Researcher: The starting design is a 68-residue minibinder against UDP-4-amino-4,6-dideoxy-N-acetyl-beta-L-altrosamine N-acetyltransferase from unclassified Candidatus Omnitrophota.

Target: MPNLKKNIKLKEGVTLKNFINLTPKETEMVRAWRNNSSIKKWMYKSHIISAREHAEFVNKLGEKSCKFCWVIKNKNEEYIGVIILDRVDLCNKNAYLGIYRNPYSKSLCSTLSLGKIILGLAFNIAGLHTLKLEVFEDNDKASRFYRRIGFRKEGRLRNFVYKDKKRKDVIIMGILNKEKARLGS

Starting binder: MKISEEEFRELLEELLRKARRFKASESDEDEEELVKLGRLIVKRADAAGQEEYVQIVLHTVYNAQGLN

Structure prediction before any mutation:
């Protein structure tokens, strides 16, 4: 059984620092990222997340076994974003991906390098067979990004979320472990 | 050290050209050229304290990549 409650070293000097191991300053940093309008716009929850709400969330991560959150640090020790494995099922070897960037980062990286981080975590570290994600139907940019990594559309959840005074459809996308080689071709 | 308004306009025009090329091709090679130029401009602008230029370049590249 992989230990997903730890910090993880990946290739090319990339590290994933688990939320349960963040300093108070780093915890506030991540909350500020999540509350940034460009990030919050695409999340299910639309309200500003308070320090108390965030602390309670992090405390639950220490207890729960099916959601895991990391800050991504590059080889230059820069914080570039957050990656999440949610609803992890180690019996069936599947999970859902969450990811958002540091909106204040001055680091630029390619889709290839981000894809390697995502697939390396899910398939090489966590040992999953299947990785899914949920994206709003009108988030064309994110959908293009996931498609370039190798995710394929698998379904549509009609009127799944109420946000900004309207119902929104959610697209389900997925990728299989055996398909990860497409990223490196 | 500082990037002049004229030079920045020229650099940004080139960056936008690469962004449009990448958006049309979706190729790794075009993305790499876009990211390489973006990094160069950000490094120079950041070193010179020209934060407005830094943000314009970052937004341009992120928008082309679909990153938010």
């Amino acid at each position: 059984m992989p230990n997903l409650k730890k910090n993880i070293k990946l290739k090319e000097g990339v590290t994933l620092k688990n939320f349960i191991n963040l300093t108070p300053k780093e915890t506030e940093m991540v909350r500020a990222w999540r509350n940034n309008s460009s990030i919050k716009k695409w999340m299910y929850k639309s309200h500003i997340i308070s320090a108390r709400e965030h602390a309670e969330f992090v405390n639950k991560l220490g207890e729960k076994s099916c959601k895991f959150c990391w800050v991504i640090k590059n080889k230059n020790e820069e914080y570039i974003g957050v990656i999440i494995l949610d609803r992890v099922d180690l019996c069936n070897k599947n999970a859902y991906l969450g990811i958002y960037r540091n909106p204040y980062s001055k680091s630029l990286c390619s889709t290839l390098s981000l894809g390697k981080i995502i697939l390396g975590l899910a398939f090489n570290i966590a040992g999953l067979h299947t990785l899914k994600l949920e994206v709003f139907e009108d988030n064309d940019k994110a959908s293009r990004f996931y498609r370039r990594i190798g995710f394929r559309k698998e379904g549509r959840l009609r009127n799944f979320v109420y946000k900004d005074k309207k119902r929104k459809d959610v697209i389900i996308m997925g990728i299989l472990n055996k398909e990860k080689a497409r990223l490196g071709s | 050290m500082k990037i002049s308004e004229e030079e920045f306009r020229e650099l940004l025009e080139e960056l936008l050209r690469k962004a449009r090329r990448f958006k049309a091709s979706e190729s790794d090679e075009d993305e790499e050229e876009l990211v390489k130029l973006g990094r160069l401009i950000v490094k120079r602008a950041d070193a010179a304290g020209q934060e407005e230029y830094v943000q314009i370049v970052l937004h341009t590249v992120y928008n082309a990549q679909g990153l938010n």

How does it sit?

Modeller: The structures and binding effects discussed here are all computed predictions, not measurements. The binder's second and third helices meet a target loop spanning S105 to S110. Binder V35, R39, L58, V61 and Y62 gather around target L108, while binder D46 and E51 form salt bridges with target K106. Binder E26, D28 and E31 pair with arginines on a target helix carrying K141, R144, R147 and R148. In the binder's tail, L67 rests against target L114 and F145.

Researcher: What does R39L do in the binder's second helix?

Modeller: It is computed to be unfavorable. Arginine lies against target L108 and hydrogen-bonds to its backbone, whereas leucine only grazes L108 and K106. The position may need a longer side chain with a polar tip. The starting design remains the running best.

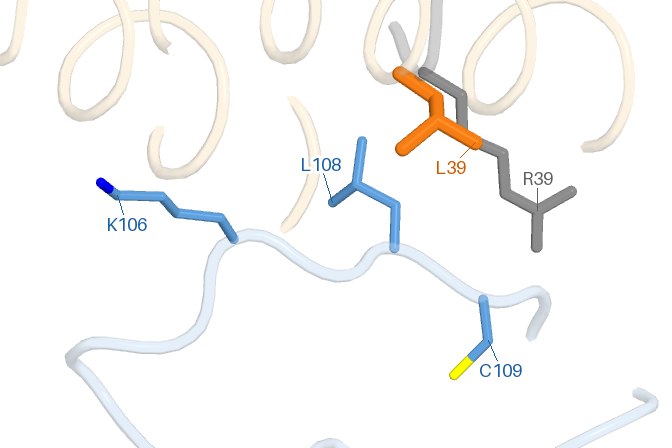
R39L beside target K106, L108 and C109, with the old side chain gray, the new one orange and target residues blue. Here and below, any dashes link polar atoms that lie close in one sampled model; some don't hold up in repeat predictions, and the text doesn't count them.

Researcher: And N63D, in the third helix?

Modeller: This edit is computed to be favorable and is carried forward. A hydrogen bond to target K141 becomes a salt bridge. Aspartate adds a complementary charge with almost no change in size, which plausibly helps, although binder E26 loses its packing against target R144 and binder Y62 its bond to the target's S107 backbone.

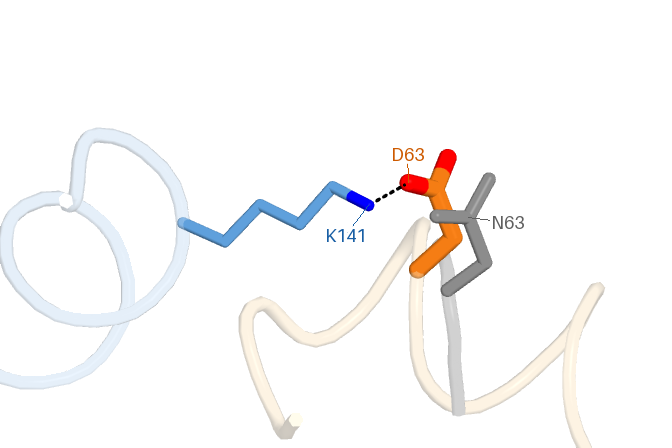
N63D with target K141.

Researcher: How does E51Y fare in that same helix?

Modeller: It is computed to be unfavorable, so E51 stays. Glutamate forms a salt bridge with target K106, which tyrosine scarcely reaches. Either the missing negative charge or the bulky ring could be responsible.

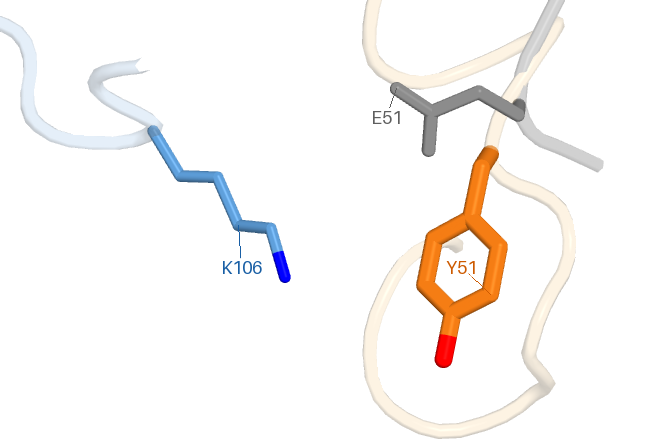
E51Y with target K106.

Researcher: Back in the second helix, what about R39K?

Modeller: The computed effect is neutral, and R39 is retained. Lysine still leans on target L108 but makes no hydrogen bond to its backbone. That bond therefore looks dispensable, and what leucine lacks may be reach or positive charge.

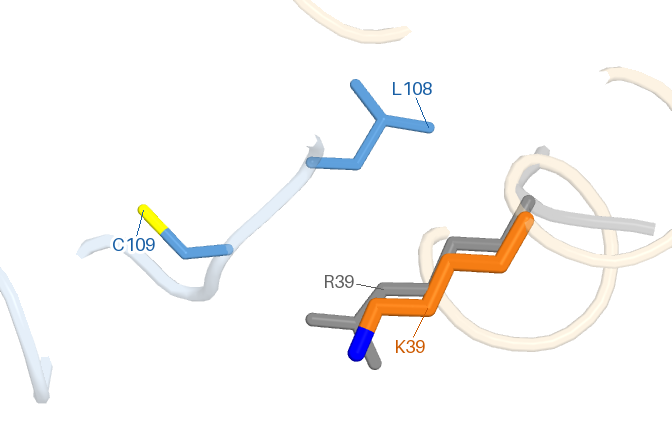
R39K near target L108 and C109.

Researcher: What happens with Y62R, in the third helix?

Modeller: It is computed to be favorable and joins N63D in the running best. Tyrosine at this stage contacts target R101 and L108. Arginine does too, and also hydrogen-bonds to the target backbone at S105 and S107, as tyrosine does in the starting design. Arginine is a good donor to backbone carbonyls, which may outweigh sitting near the like charge of R101. The binder's tail also adjusts, with L67 replacing N68 in a backbone bond to target R101.

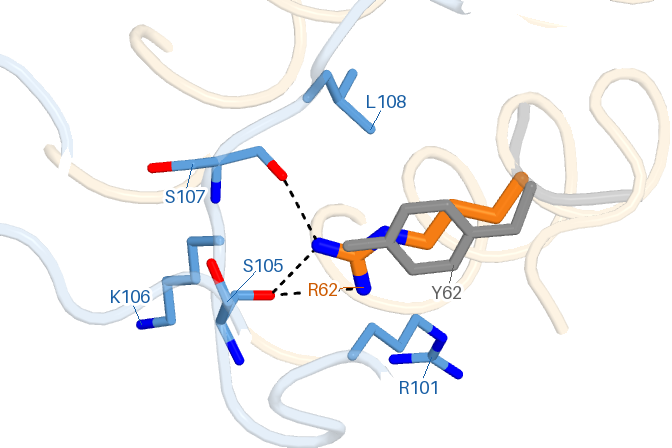
Y62R among target R101, S105, K106, S107 and L108.

Researcher: And E26F, in the loop after the binder's first helix?

Modeller: Predicted binding is about the same, so E26 stays. Phenylalanine gives up the salt bridge to target R147, lies against R144 and R148, and keeps the backbone hydrogen bond to R148. Aromatic rings can sit well against arginines, so packing may compensate for the lost charge pair.

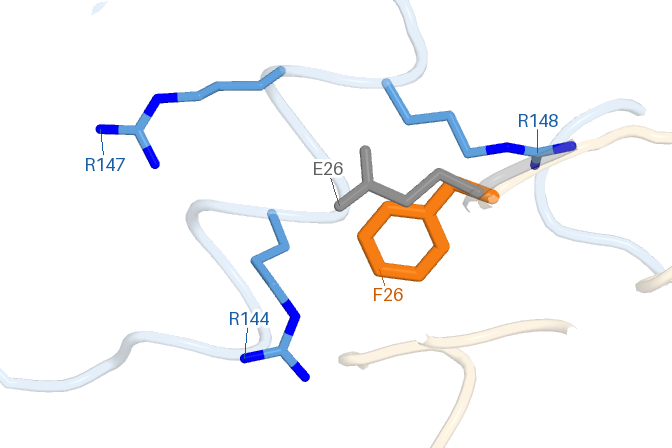
E26F beside target R144, R147 and R148.

Researcher: Does D63E, a longer acid in the third helix, change anything?

Modeller: It is computed to be neutral, and D63 remains. Both acids touch target K141 and form a salt bridge with it. The flexible lysine can probably accommodate either length.

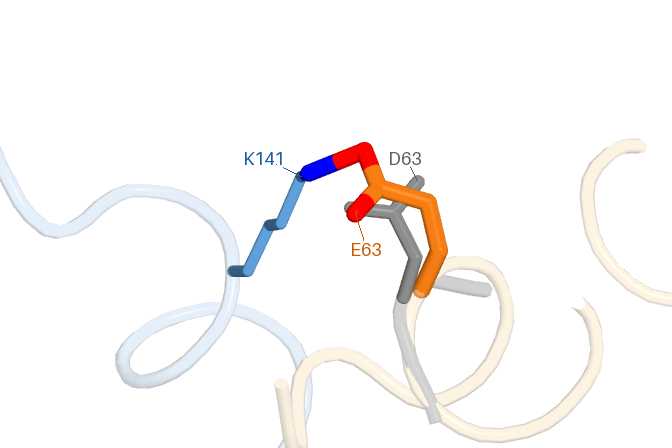
D63E with target K141.

Researcher: What about reversing the neighboring charge with R62E?

Modeller: The reversal is computed to be unfavorable and is dropped. Glutamate gains a salt bridge with target R101 and still touches L108, but it cannot donate hydrogen bonds to the S105 and S107 backbone. Engaging that loop appears to matter more than complementing the nearest charge.

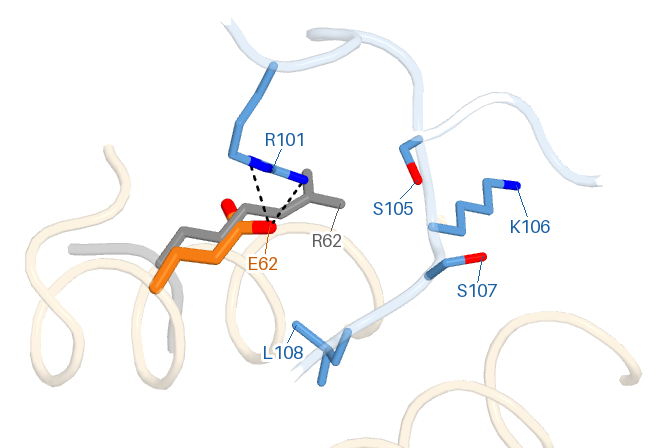
R62E among target R101, S105, K106, S107 and L108.

Researcher: How does the round with V42Y, in the second helix, turn out?

Modeller: It is computed to be strongly unfavorable, so V42 stays. Valine only brushes target K106, while tyrosine hydrogen-bonds to its backbone and presses against both K106 and L108. However, packing is lost between binder V35 and target L108, binder D46 and target K106, and binder R62 and target R101. The large ring probably crowds the loop away from its other partners.

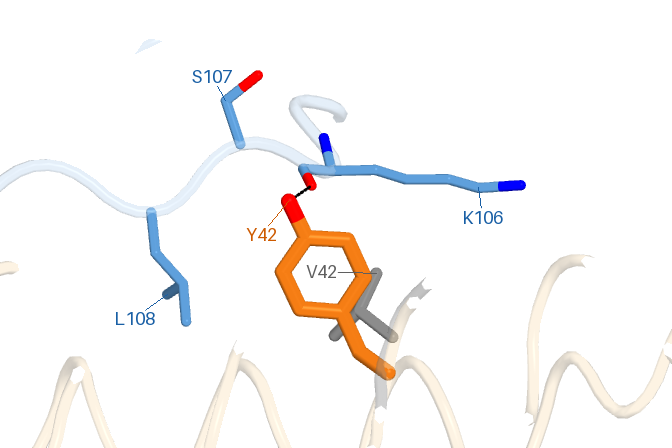
V42Y beside target K106, S107 and L108.

Researcher: And V35L, earlier in that helix?

Modeller: This one is computed to be favorable, and the running best becomes V35L/Y62R/N63D. Valine touches only target L108, whereas leucine extends to C109 and S110 as well. A modestly larger nonpolar side chain seems to fill available space along the loop.

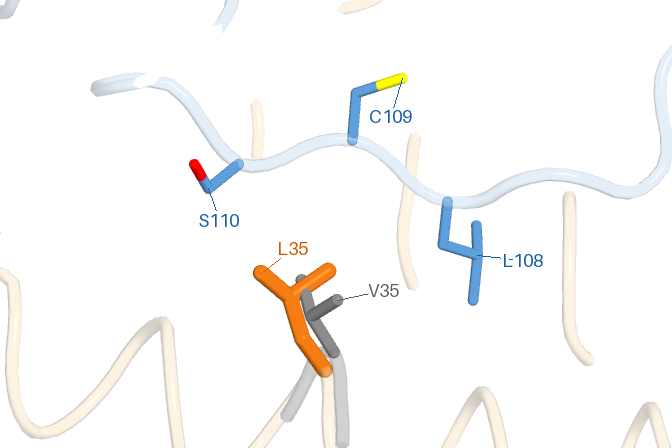
V35L with target L108, C109 and S110.

Researcher: What does G66T do in the binder's tail?

Modeller: It is computed to be unfavorable, and glycine is kept. Glycine makes only glancing contact with target K141, A142, R144 and F145. Threonine sits against K141 and R144 and hydrogen-bonds to the K141 backbone, but binder L67 loses target L114. The branched side chain may shift the tail out of a useful hydrophobic contact.

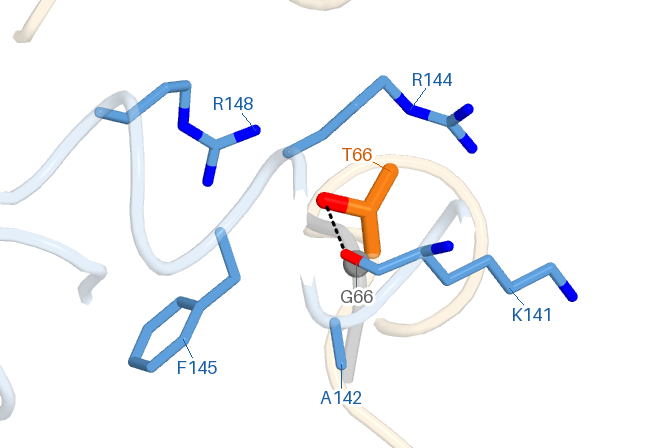
G66T near target K141, A142, R144, F145 and R148.

Researcher: Returning to the third helix, what about E51D?

Modeller: The computed result is essentially unchanged, so E51 stays. The shorter acid hardly reaches target K106, and the salt bridge disappears. Losing that bridge therefore cannot by itself explain the tyrosine result. A nearby negative charge, or simply the absence of a large ring, may be enough.

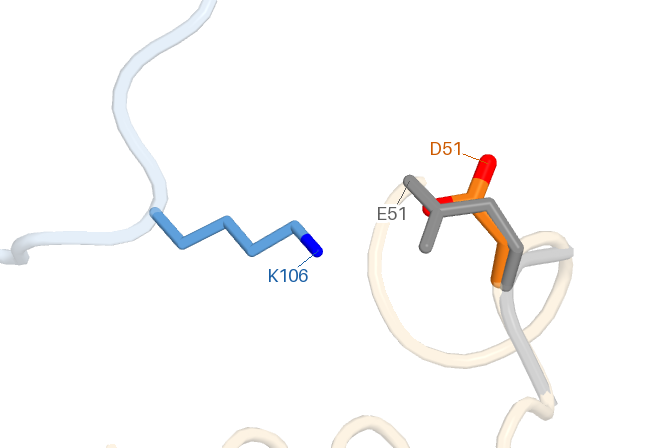
E51D with target K106.

Researcher: And V54W, a turn further along?

Modeller: Tryptophan is computed to be unfavorable, leaving V54 in place. Both residues contact target K106, but with tryptophan that lysine loses its salt bridge to binder E51. The binder's tail also rearranges, with L67 leaving target L114 and meeting R101. Since E51D tolerates losing the bridge, crowding or the tail shift is the likelier cause.

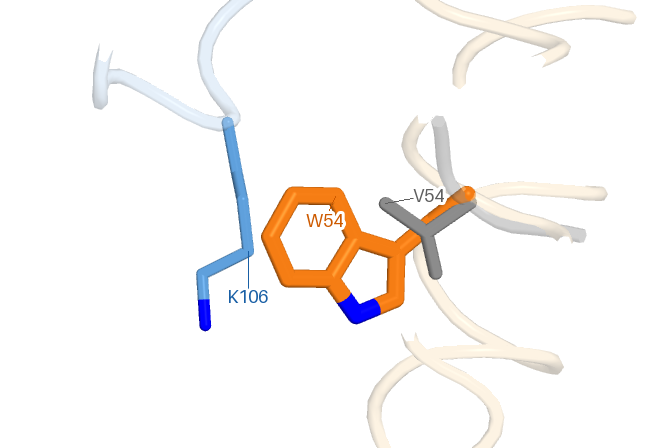
V54W with target K106.

Researcher: How does the tail respond to G66D?

Modeller: The edit is computed to be neutral and is not adopted. Unlike glycine, aspartate rests against target K141 and R144 and forms salt bridges with R144 and R148. Lost packing between binder F22 and target R148, and between binder R62 and target R101, may cancel those gains. Binder L67 keeps target L114, which could explain the difference from threonine.

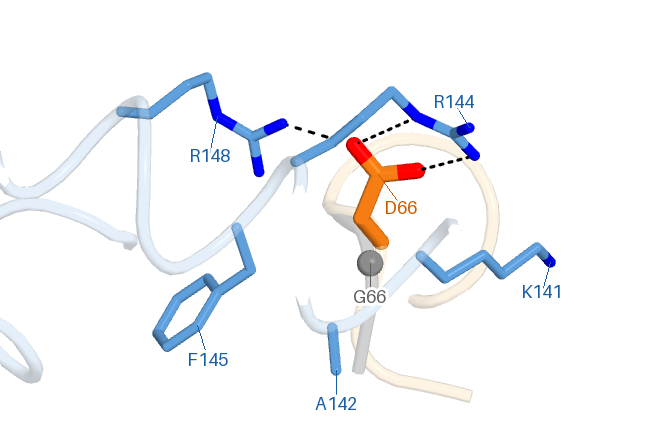
G66D near target K141, A142, R144, F145 and R148.

Researcher: What if D63N restores the original residue in the third helix?

Modeller: Predicted binding is about level, and D63 is retained. Asparagine still touches target K141, with a hydrogen bond replacing the salt bridge, and the backbone bond to target R144 goes. Aspartate's earlier advantage is not evident now that binder L35 and R62 are present, and the contacts do not say why.

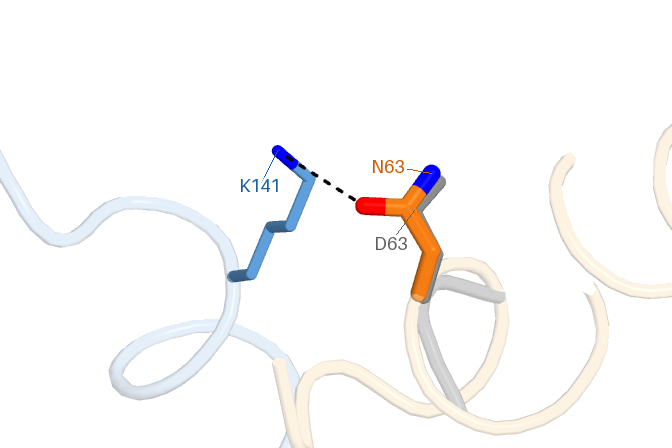
D63N with target K141.

Researcher: What about R39V, in the second helix?

Modeller: It is computed to be unfavorable, so arginine stays. Valine touches target L108 without bonding to its backbone. Binder L35 also loses target L108 and C109, and binder L67 loses target L114. Together with the leucine and lysine rounds, this suggests a preference for a long, positively charged side chain.

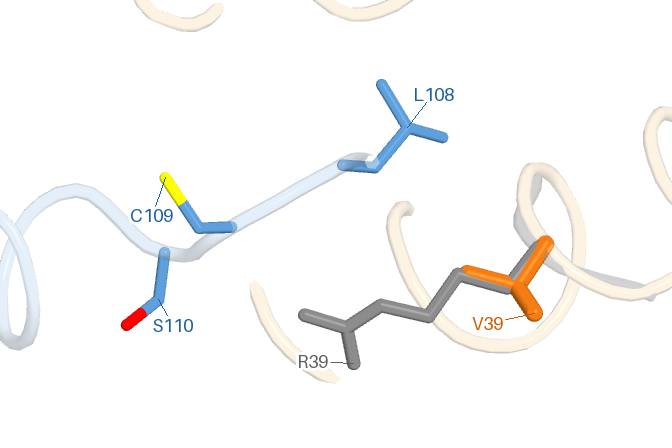
R39V beside target L108, C109 and S110.

Researcher: And Q65L, at the end of the third helix?

Modeller: That edit is computed to be unfavorable and is discarded. Glutamine hydrogen-bonds to the backbone of target C109, which leucine's side chain cannot do, and leucine lies against target R101 instead. Binder L35 loses target C109, while binder L67 moves from target L114 to K141 and Y146. The glutamine bond may help hold both the target loop and the binder's tail in position.

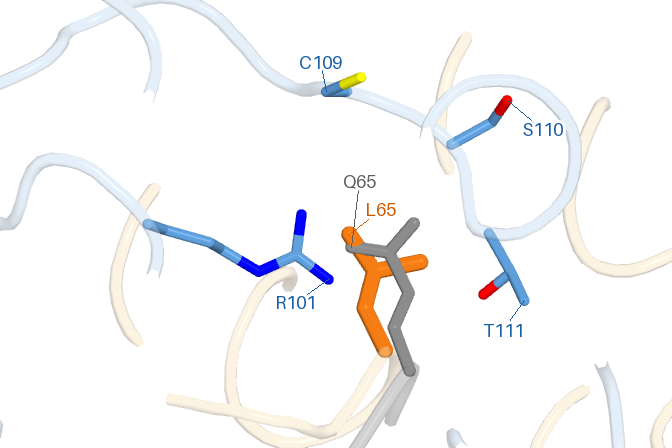
Q65L near target R101, C109, S110 and T111.

Researcher: Which design is best overall?

Modeller: V35L/Y62R/N63D is computed to be far more favorable than the start, and its interface is predicted with confidence.

Final binder: MKISEEEFRELLEELLRKARRFKASESDEDEEELLKLGRLIVKRADAAGQEEYVQIVLHTVRDAQGLN

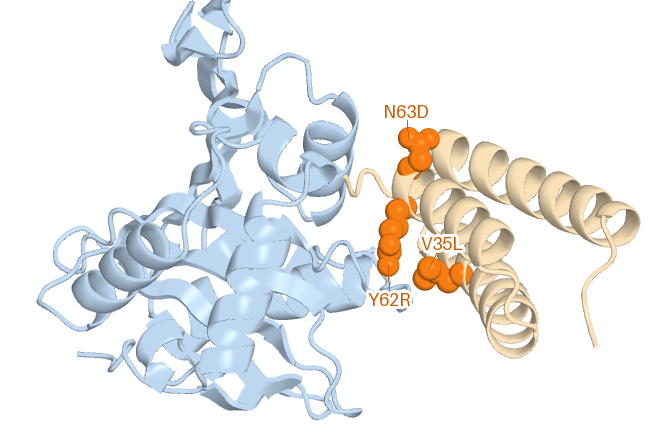
The whole final complex, with the target pale blue, the binder pale orange and the side chains changed by V35L/Y62R/N63D as orange spheres.

Researcher: So what does this target want from a binder?

Modeller: The predictions favor a close fit around the target loop from S105 to S110. Medium-sized nonpolar residues at binder positions 35, 58 and 61 surround target L108, with leucine preferred over valine at 35. Hydrogen-bond donors, binder R62 and Q65, engage the loop's backbone, and binder position 39 accepts arginine or lysine.

Around that core, the models place acids opposite the target's basic residues: binder E26, D28 and E31 face target R147 or R148, and binder D46 and E51 face target K106. Either acid serves at binder position 51. Position 63 accepts aspartate, glutamate or, in the final background, asparagine. In the tail, the predictions tend to favor keeping binder L67 against target L114 and F145.

They disfavor large aromatic residues at binder positions 51, 54 and especially 42, as well as leucine or valine at 39, glutamate at 62, leucine at 65 and threonine at 66. An added contact is not reliably a predicted gain, particularly when the rest of the interface has to shift to make room for it.